Scientist: The starting design is a 94-residue minibinder: MSEKERLHKQFKELKDALEKAKSIDKHSNIIYAILLMAYRVVRNAKDLSDDLKDKLKKYADKMMDEAEKFDKDPDEKYVKKIIKNLKKYVDLLK

Its target is a sterol-binding protein from the Bacteroidota/Chlorobiota group: MAIETLHDLFEAYQKNFVPERAEGIDATFQLHLSGEGGGDFVLRVRDGHLTIEEGVAENPTTTLRASARDWIDLSLGRANPMTLMMTGRLKVSGSIPMATKFQSMFRTG

Structure prediction before any mutation:
Amino acid sequence: MAIETLHDLFEAYQKNFVPERAEGIDATFQLHLSGEGGGDFVLRVRDGHLTIEEGVAENPTTTLRASARDWIDLSLGRANPMTLMMTGRLKVSGSIPMATKFQSMFRTG
Amino acid sequence: MSEKERLHKQFKELKDALEKAKSIDKHSNIIYAILLMAYRVVRNAKDLSDDLKDKLKKYADKMMDEAEKFDKDPDEKYVKKIIKNLKKYVDLLK
């Protein structure tokens, strides 16, 4: 699958989500993705299921801020987290452990 | 530069950044980058032996444990423990 847009990425998230890696997790991830094709998205992991909706959560477990392009590149392993963090292009608030675990919930190639 | 040398430089820079950071917000962002990269190495590095990756995972897990404590009670003592374990992680990459 060629992933060029957030729509492509979120489809890939649903396809590659591994319920067993999210066992016992009940978390809400708020993404604020700037730039072309961006938006605000709420990703909920609960009962081994992932849901993705446009919007703003009231009390997210973790909030992540980046451009849409940088988020896609980070998710695909094309971008280095150190570079994004050091240049202020990636910001996280809330639970750092949960933000880290989110990335482990998906099959990688 | 070899993958091991490149990783050593990157994690050393992350350690130095964490040591200099003075706010909870900066601590959180730097710790996130450290943990993401540390686990990417364990999962994906092809030029490192399985034995070395096992040792790296040990210290990545210790850093995650301290990050969980920091999450519940933002205290600089947990940041210091992350730095201690990160130094060990960095030393393994020399």

How does the binder sit?

Colleague: All structures and binding outcomes here are computed, not measured. The binder's helix 2 lies across a largely hydrophobic patch, with Tyr32 against target Leu64, Leu90, Val92, Ile96 and Ala99. Helix 1 covers target Met82 and Met86, while helix 3 meets Ser95, Pro97, Thr100 and Lys101. This design is our first baseline.

Scientist: I'll name changes by binder position. Does Tyr32→Leu outperform it?

Colleague: No, it is predicted to underperform. Leucine picks up target Met85 but loses Leu64 and Leu90, suggesting that it lacks the ring's reach.

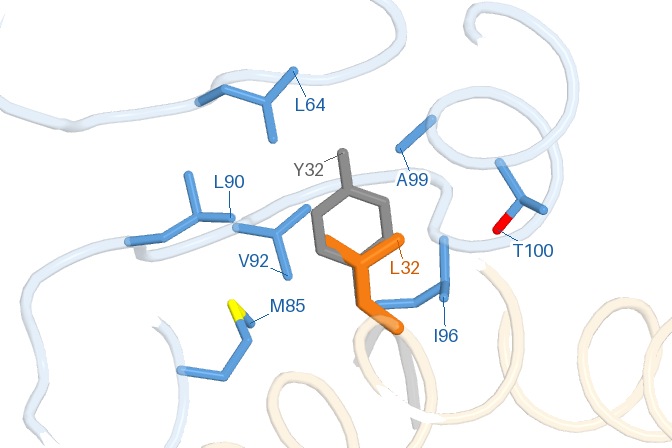
Tyr32→Leu near target Leu64, Leu90 and Val92, with the old side chain gray, the new orange and target residues blue. Dashes in these pictures mark polar contacts in a single prediction; the text goes by what most predictions agree on, which may be fewer bonds.

Scientist: Is Gln10→His in helix 1, with Met64→Ile in helix 3, better, worse or the same?

Colleague: Worse, by prediction. Position 10 still only grazes target Asn80 and Met82, and isoleucine keeps methionine's contacts with Pro97 and Thr100. The salt bridge from binder Glu68 to target Lys101 disappears, but neither change can be singled out.

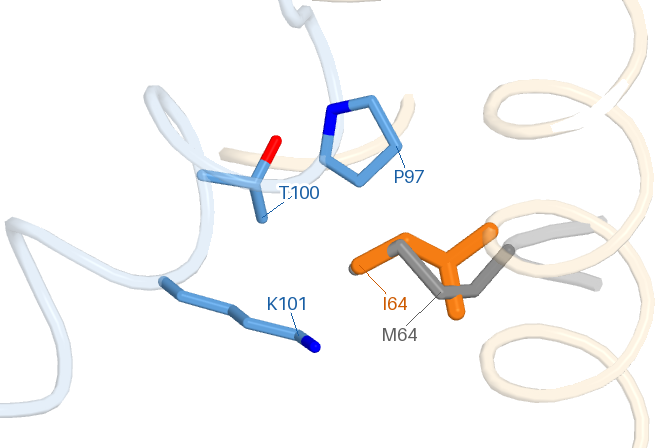
Met64→Ile beside target Pro97, Thr100 and Lys101.

Scientist: Do Ile31→Phe in helix 2 and Ala67→Met in helix 3 strengthen binding?

Colleague: No, predicted binding gets much weaker. Phenylalanine, like isoleucine, only brushes target Ile96. Methionine reaches Ile96 and Pro97, where alanine merely grazed Pro97, while binder Ala33 loses target Met85. The added bulk may shift the helices.

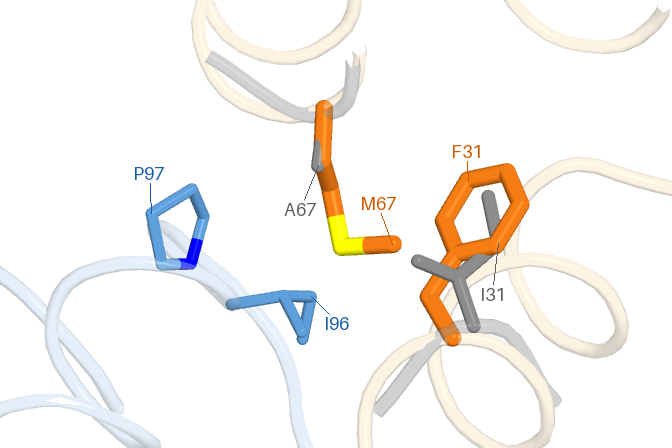
Ala67→Met and Ile31→Phe near target Ile96 and Pro97.

Scientist: How would you categorise Leu35→Tyr, in helix 2?

Colleague: Strongly affinity-reducing, as modelled. Leucine rests against target Thr100, whereas the tyrosine design has no reliable placement. The ring is probably too large for that space.

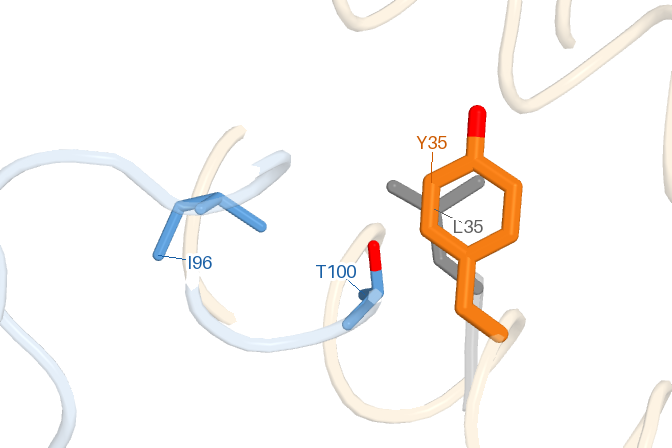
Leu35→Tyr near target Ile96 and Thr100.

Scientist: Is Glu13→Val in helix 1, with Ala67→Tyr, likely to make the binder stickier?

Colleague: No, it is expected to be far less sticky. The old side chains sit by target Met82 and Pro97 respectively, and the new design cannot be positioned with confidence. Crowding at 67 would fit both large replacements, though neither comes alone.

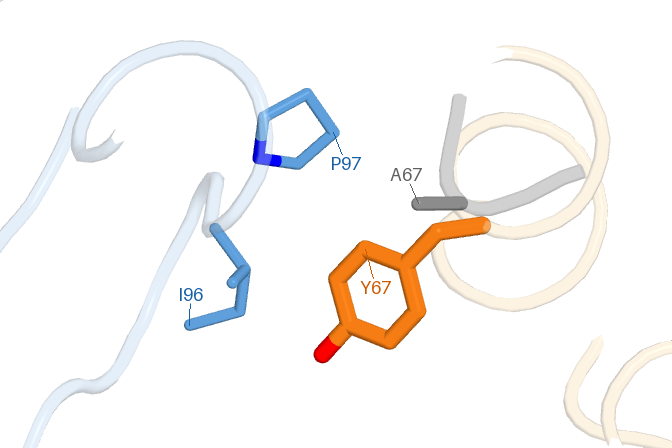
Ala67→Tyr near target Ile96 and Pro97.

Scientist: Does Leu36→Phe with Arg40→Asp, both in helix 2, outperform the baseline?

Colleague: No, it underperforms badly in the predictions. Phenylalanine keeps target Pro81 and Gln103 and adds Leu74. Arginine lies against Pro81 and hydrogen-bonds to the backbone of Leu74 and Ala79, all of which aspartate loses. That seems the likelier cost, since a short acid cannot donate those bonds.

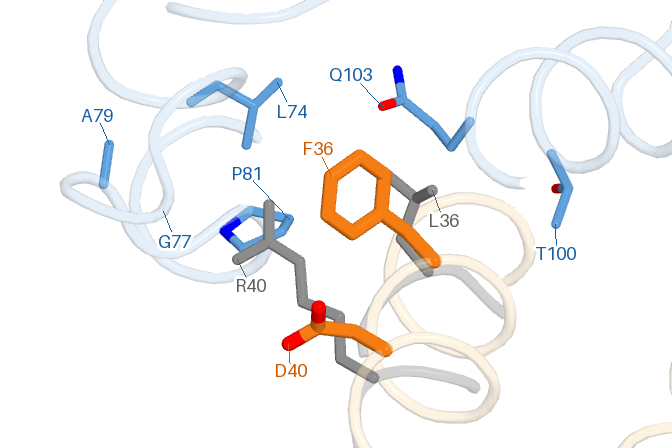
Leu36→Phe and Arg40→Asp near target Leu74, Ala79, Pro81 and Gln103.

Scientist: Is Ile30→Val, early in helix 2, better, worse or the same?

Colleague: About the same, as computed. Valine is a carbon smaller and loosens the contact with target Met85, apparently at little cost.

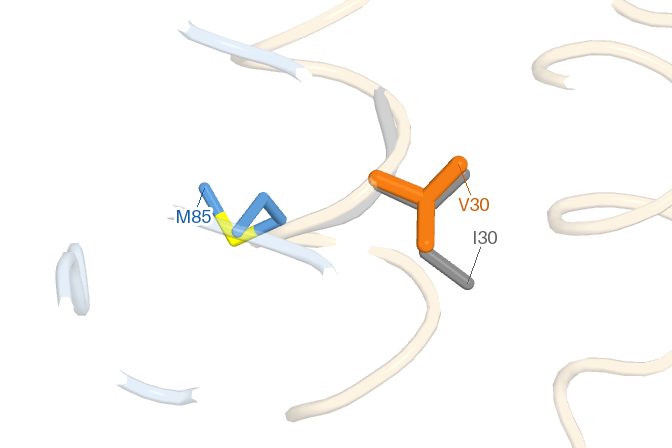
Ile30→Val beside target Met85.

Scientist: Does Glu68→Arg, in helix 3, strengthen binding?

Colleague: No, predicted binding gets weaker. Contact with target Pro97 stays, but the salt bridge to Lys101 goes. A positive charge beside that lysine is probably unwelcome.

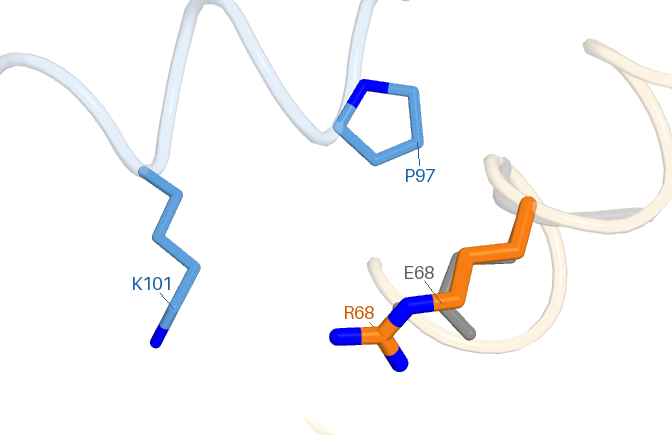
Glu68→Arg near target Pro97 and Lys101.

Scientist: Which category fits Tyr32→Phe with Met64→Ala?

Colleague: Sharply affinity-reducing, by prediction. No dependable binding arrangement emerges. The pair removes a hydroxyl in the hydrophobic patch and most of the side chain covering target Pro97 and Thr100. Either loss could matter.

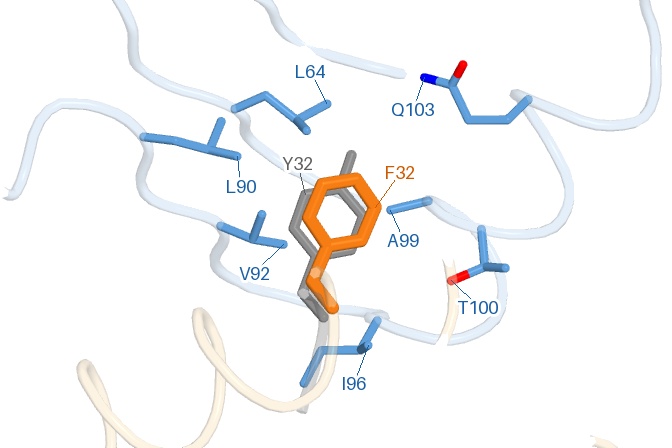
Tyr32→Phe among target Leu64, Leu90, Val92, Ile96 and Ala99.

Scientist: Is Leu36→Lys likely to make it stickier?

Colleague: No, far less sticky in the model. Lysine keeps target Pro81, adds Leu74 and hydrogen-bonds to Gln103. The cost of partly burying a charge presumably outweighs those gains.

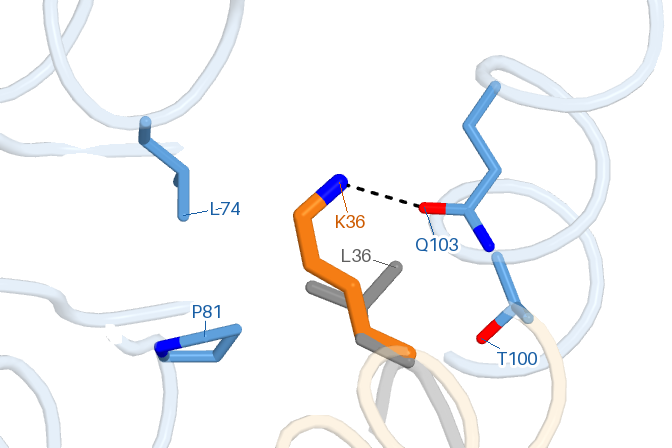
Leu36→Lys near target Leu74, Pro81 and Gln103.

Scientist: Does Glu13→Met outperform the baseline?

Colleague: Yes, it is predicted to outperform, and becomes the new baseline. Both side chains lie against target Met82, but a flexible, nonpolar one plausibly suits that oily neighbour better than an acid.

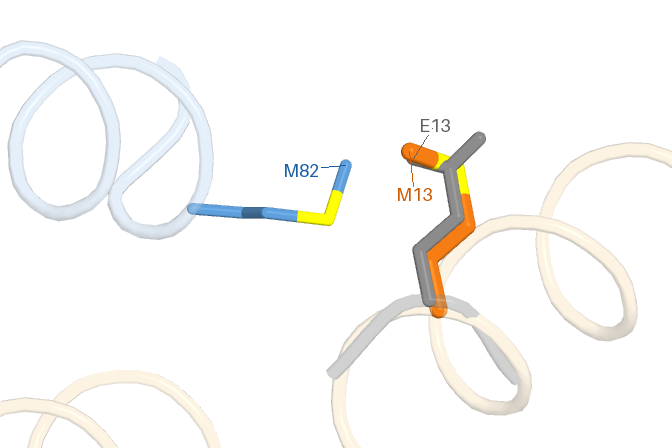
Glu13→Met beside target Met82.

Scientist: Is Asn29→Pro in helix 2, with Asp71→Glu in helix 3, better, worse or the same?

Colleague: Much worse, as modelled. Glutamate preserves aspartate's contacts with target Ser95 and Pro97. Proline touches Met85 but loses asparagine's hydrogen bond to the Val92 backbone, and binder Ala33, Leu36 and Met37 each shed contact. That points toward proline, without isolating it.

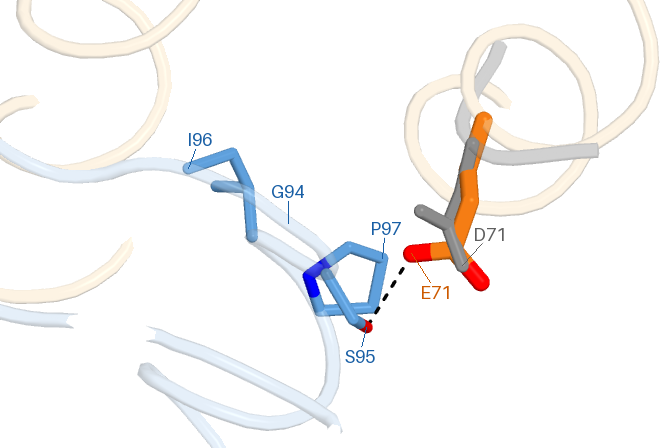
Asp71→Glu near target Ser95 and Pro97.

Scientist: Do Asp25→Glu and Ile30→Val, both in helix 2, strengthen binding?

Colleague: Yes, predicted binding strengthens, and both carry forward. The longer glutamate just reaches target Lys91, where aspartate has no stable contact. Valine now settles against Met85, which isoleucine only skims in the Met13 design. Since valine alone is neutral in the starting design, charge attraction may help, though the contact is faint.

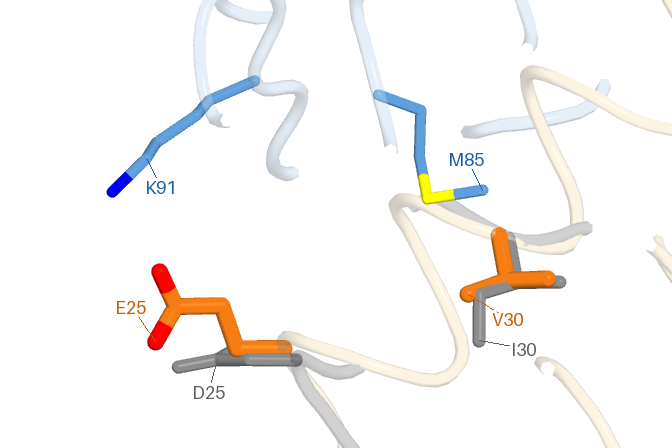
Ile30→Val and Asp25→Glu near target Met85 and Lys91.

Scientist: How do you categorise Tyr32→Leu with Glu68→Asp?

Colleague: Affinity-reducing, in the predictions. Leucine again misses target Leu64. The shorter aspartate loses the Lys101 salt bridge and most contact with Pro97, while binder Asp71 loses its hydrogen bond to target Ser95.

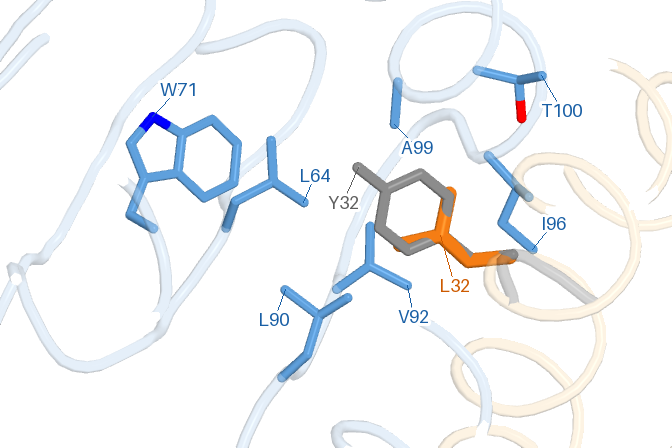
Tyr32→Leu near target Leu64, Leu90, Val92 and Ile96.

Scientist: Is Glu68→Asp with Lys94→Gln, at the binder's tail, likely to make it stickier?

Colleague: Yes, it is expected to be stickier, and becomes the baseline. Aspartate keeps target Pro97 without the salt bridge, so that bridge seems dispensable. Neither residue at binder position 94 holds the target. Elsewhere, binder Met13 gains target Met86, Ile31 gains Ile96, and Asp71 trades its Ser95 hydrogen bond for one to the Ile96 backbone. This resettling may help, but the credit cannot be divided.

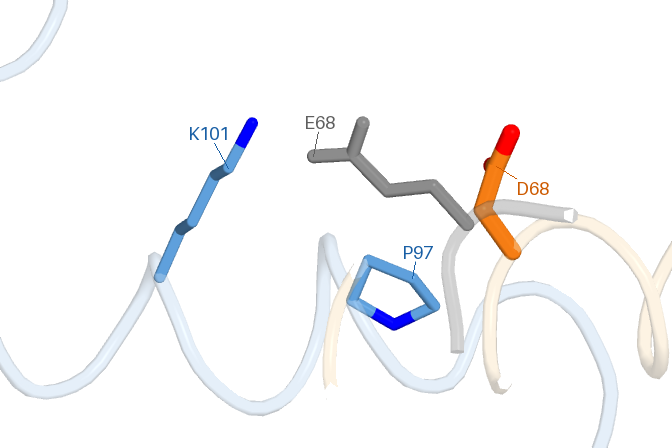
Glu68→Asp near target Pro97 and Lys101.

Scientist: Does Gln10→Glu with Tyr32→Leu outperform that?

Colleague: No, it is computed to underperform. Glutamate keeps target Met82 and adds a hydrogen bond to Asn80. Leucine gains Ile96 but gives up Leu64, as in each Leu32 design so far.

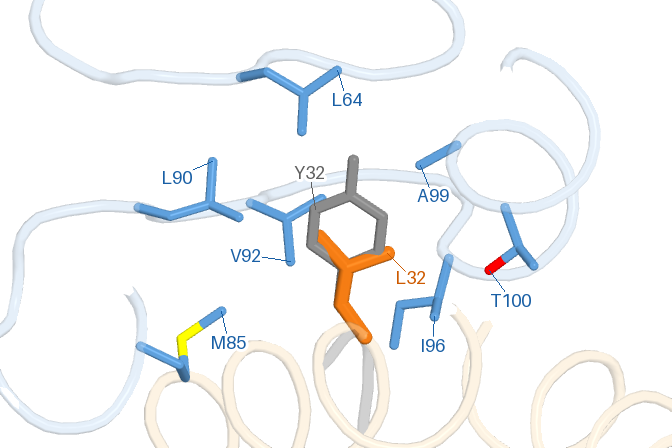
Tyr32→Leu near target Leu64, Leu90, Ile96 and Ala99.

Scientist: Is Gln10→Glu with His27→Gln, in helix 2, better, worse or the same?

Colleague: About the same, by prediction, so the baseline stays. The bond to target Asn80 forms again with no evident benefit, and position 27 stays clear of the target. This suggests Leu32 causes the previous decline.

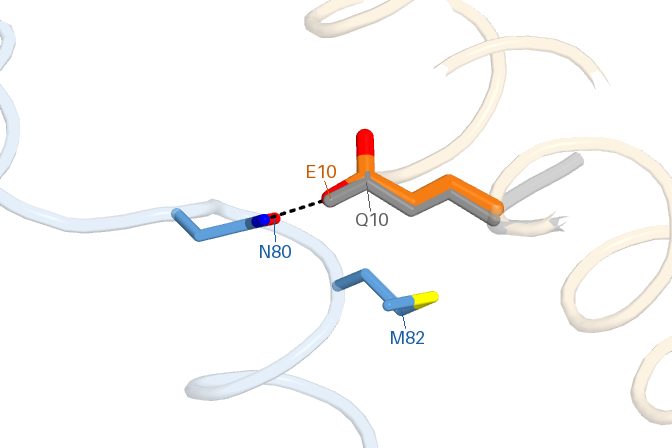
Gln10→Glu near target Asn80 and Met82.

Scientist: Do Leu14→Val in helix 1 and Leu35→Pro strengthen binding?

Colleague: No, modelled binding gets far weaker. The leucines touch target Met82 and Thr100 respectively, and the new design finds no trustworthy fit. Proline may distort helix 2, though the shorter valine could contribute.

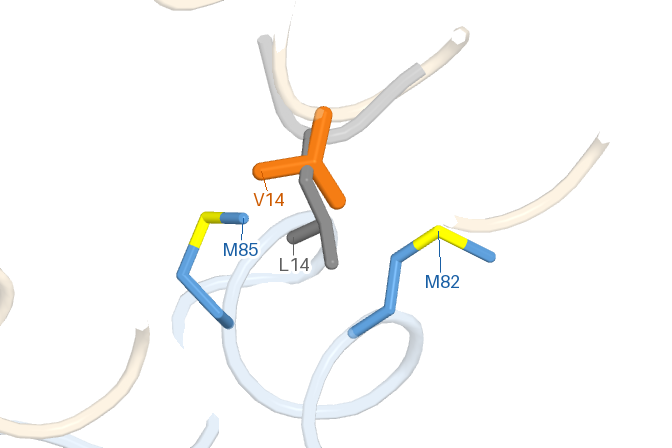
Leu14→Val near target Met82 and Met85, with the variant overlaid on the earlier design's pose.

Scientist: And the category for Tyr39→Leu, in helix 2?

Colleague: Affinity-reducing, as predicted. Tyrosine leans on target Thr100, which leucine hardly reaches. Binder Arg43 also comes close to target Arg21, so repulsion may add to the loss.

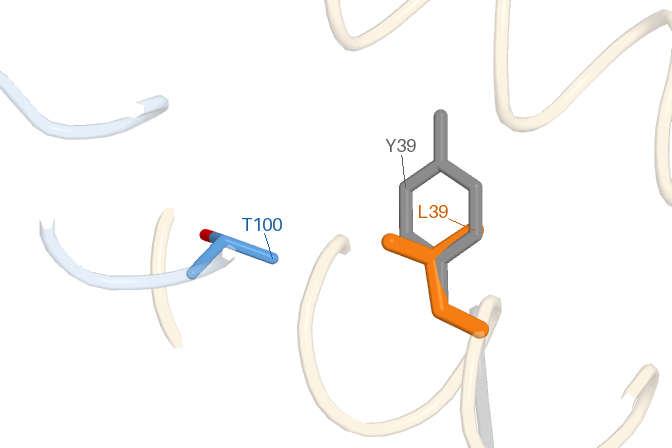
Tyr39→Leu beside target Thr100.

Scientist: Which design is best overall?

Colleague: The one carrying Glu13→Met, Asp25→Glu, Ile30→Val, Glu68→Asp and Lys94→Gln. It is predicted to bind far better than the start, with a confidently modelled interface.

Its sequence is: MSEKERLHKQFKMLKDALEKAKSIEKHSNVIYAILLMAYRVVRNAKDLSDDLKDKLKKYADKMMDEADKFDKDPDEKYVKKIIKNLKKYVDLLQ

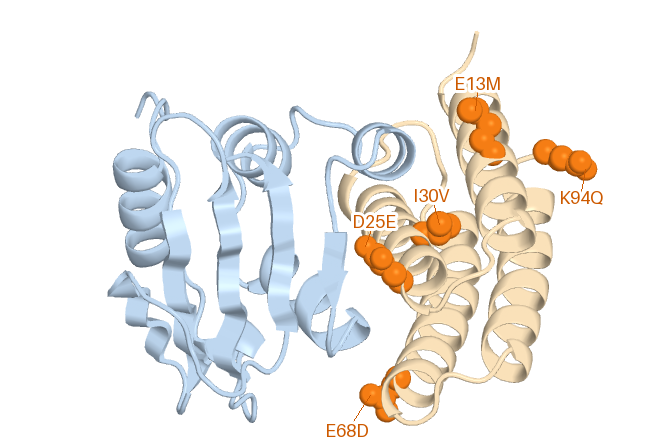
The final complex, with the target pale blue, the binder pale orange and the changed side chains as orange spheres.

Scientist: What does this target want from a binder?

Colleague: The predictions favor an interface carried by helix 2: Tyr32 reaching target Leu64, leucines at 35 and 36 against Thr100 and Pro81, and Tyr39 beside Thr100. They also favor keeping Asn29 and Arg40 for hydrogen bonds to the target backbone, though that evidence comes from paired changes. On the flanks they favor nonpolar Met13 against target Met82 and Met86, an acid at 68 near Lys101 and, more tentatively, Met64 over Pro97 and Glu25 toward Lys91.

They disfavor leucine at 32 or 39, a bulky ring at 35 and positive charge at 36 or 68. Prolines in helix 2 and large side chains at 67 also look risky, although neither is tried alone.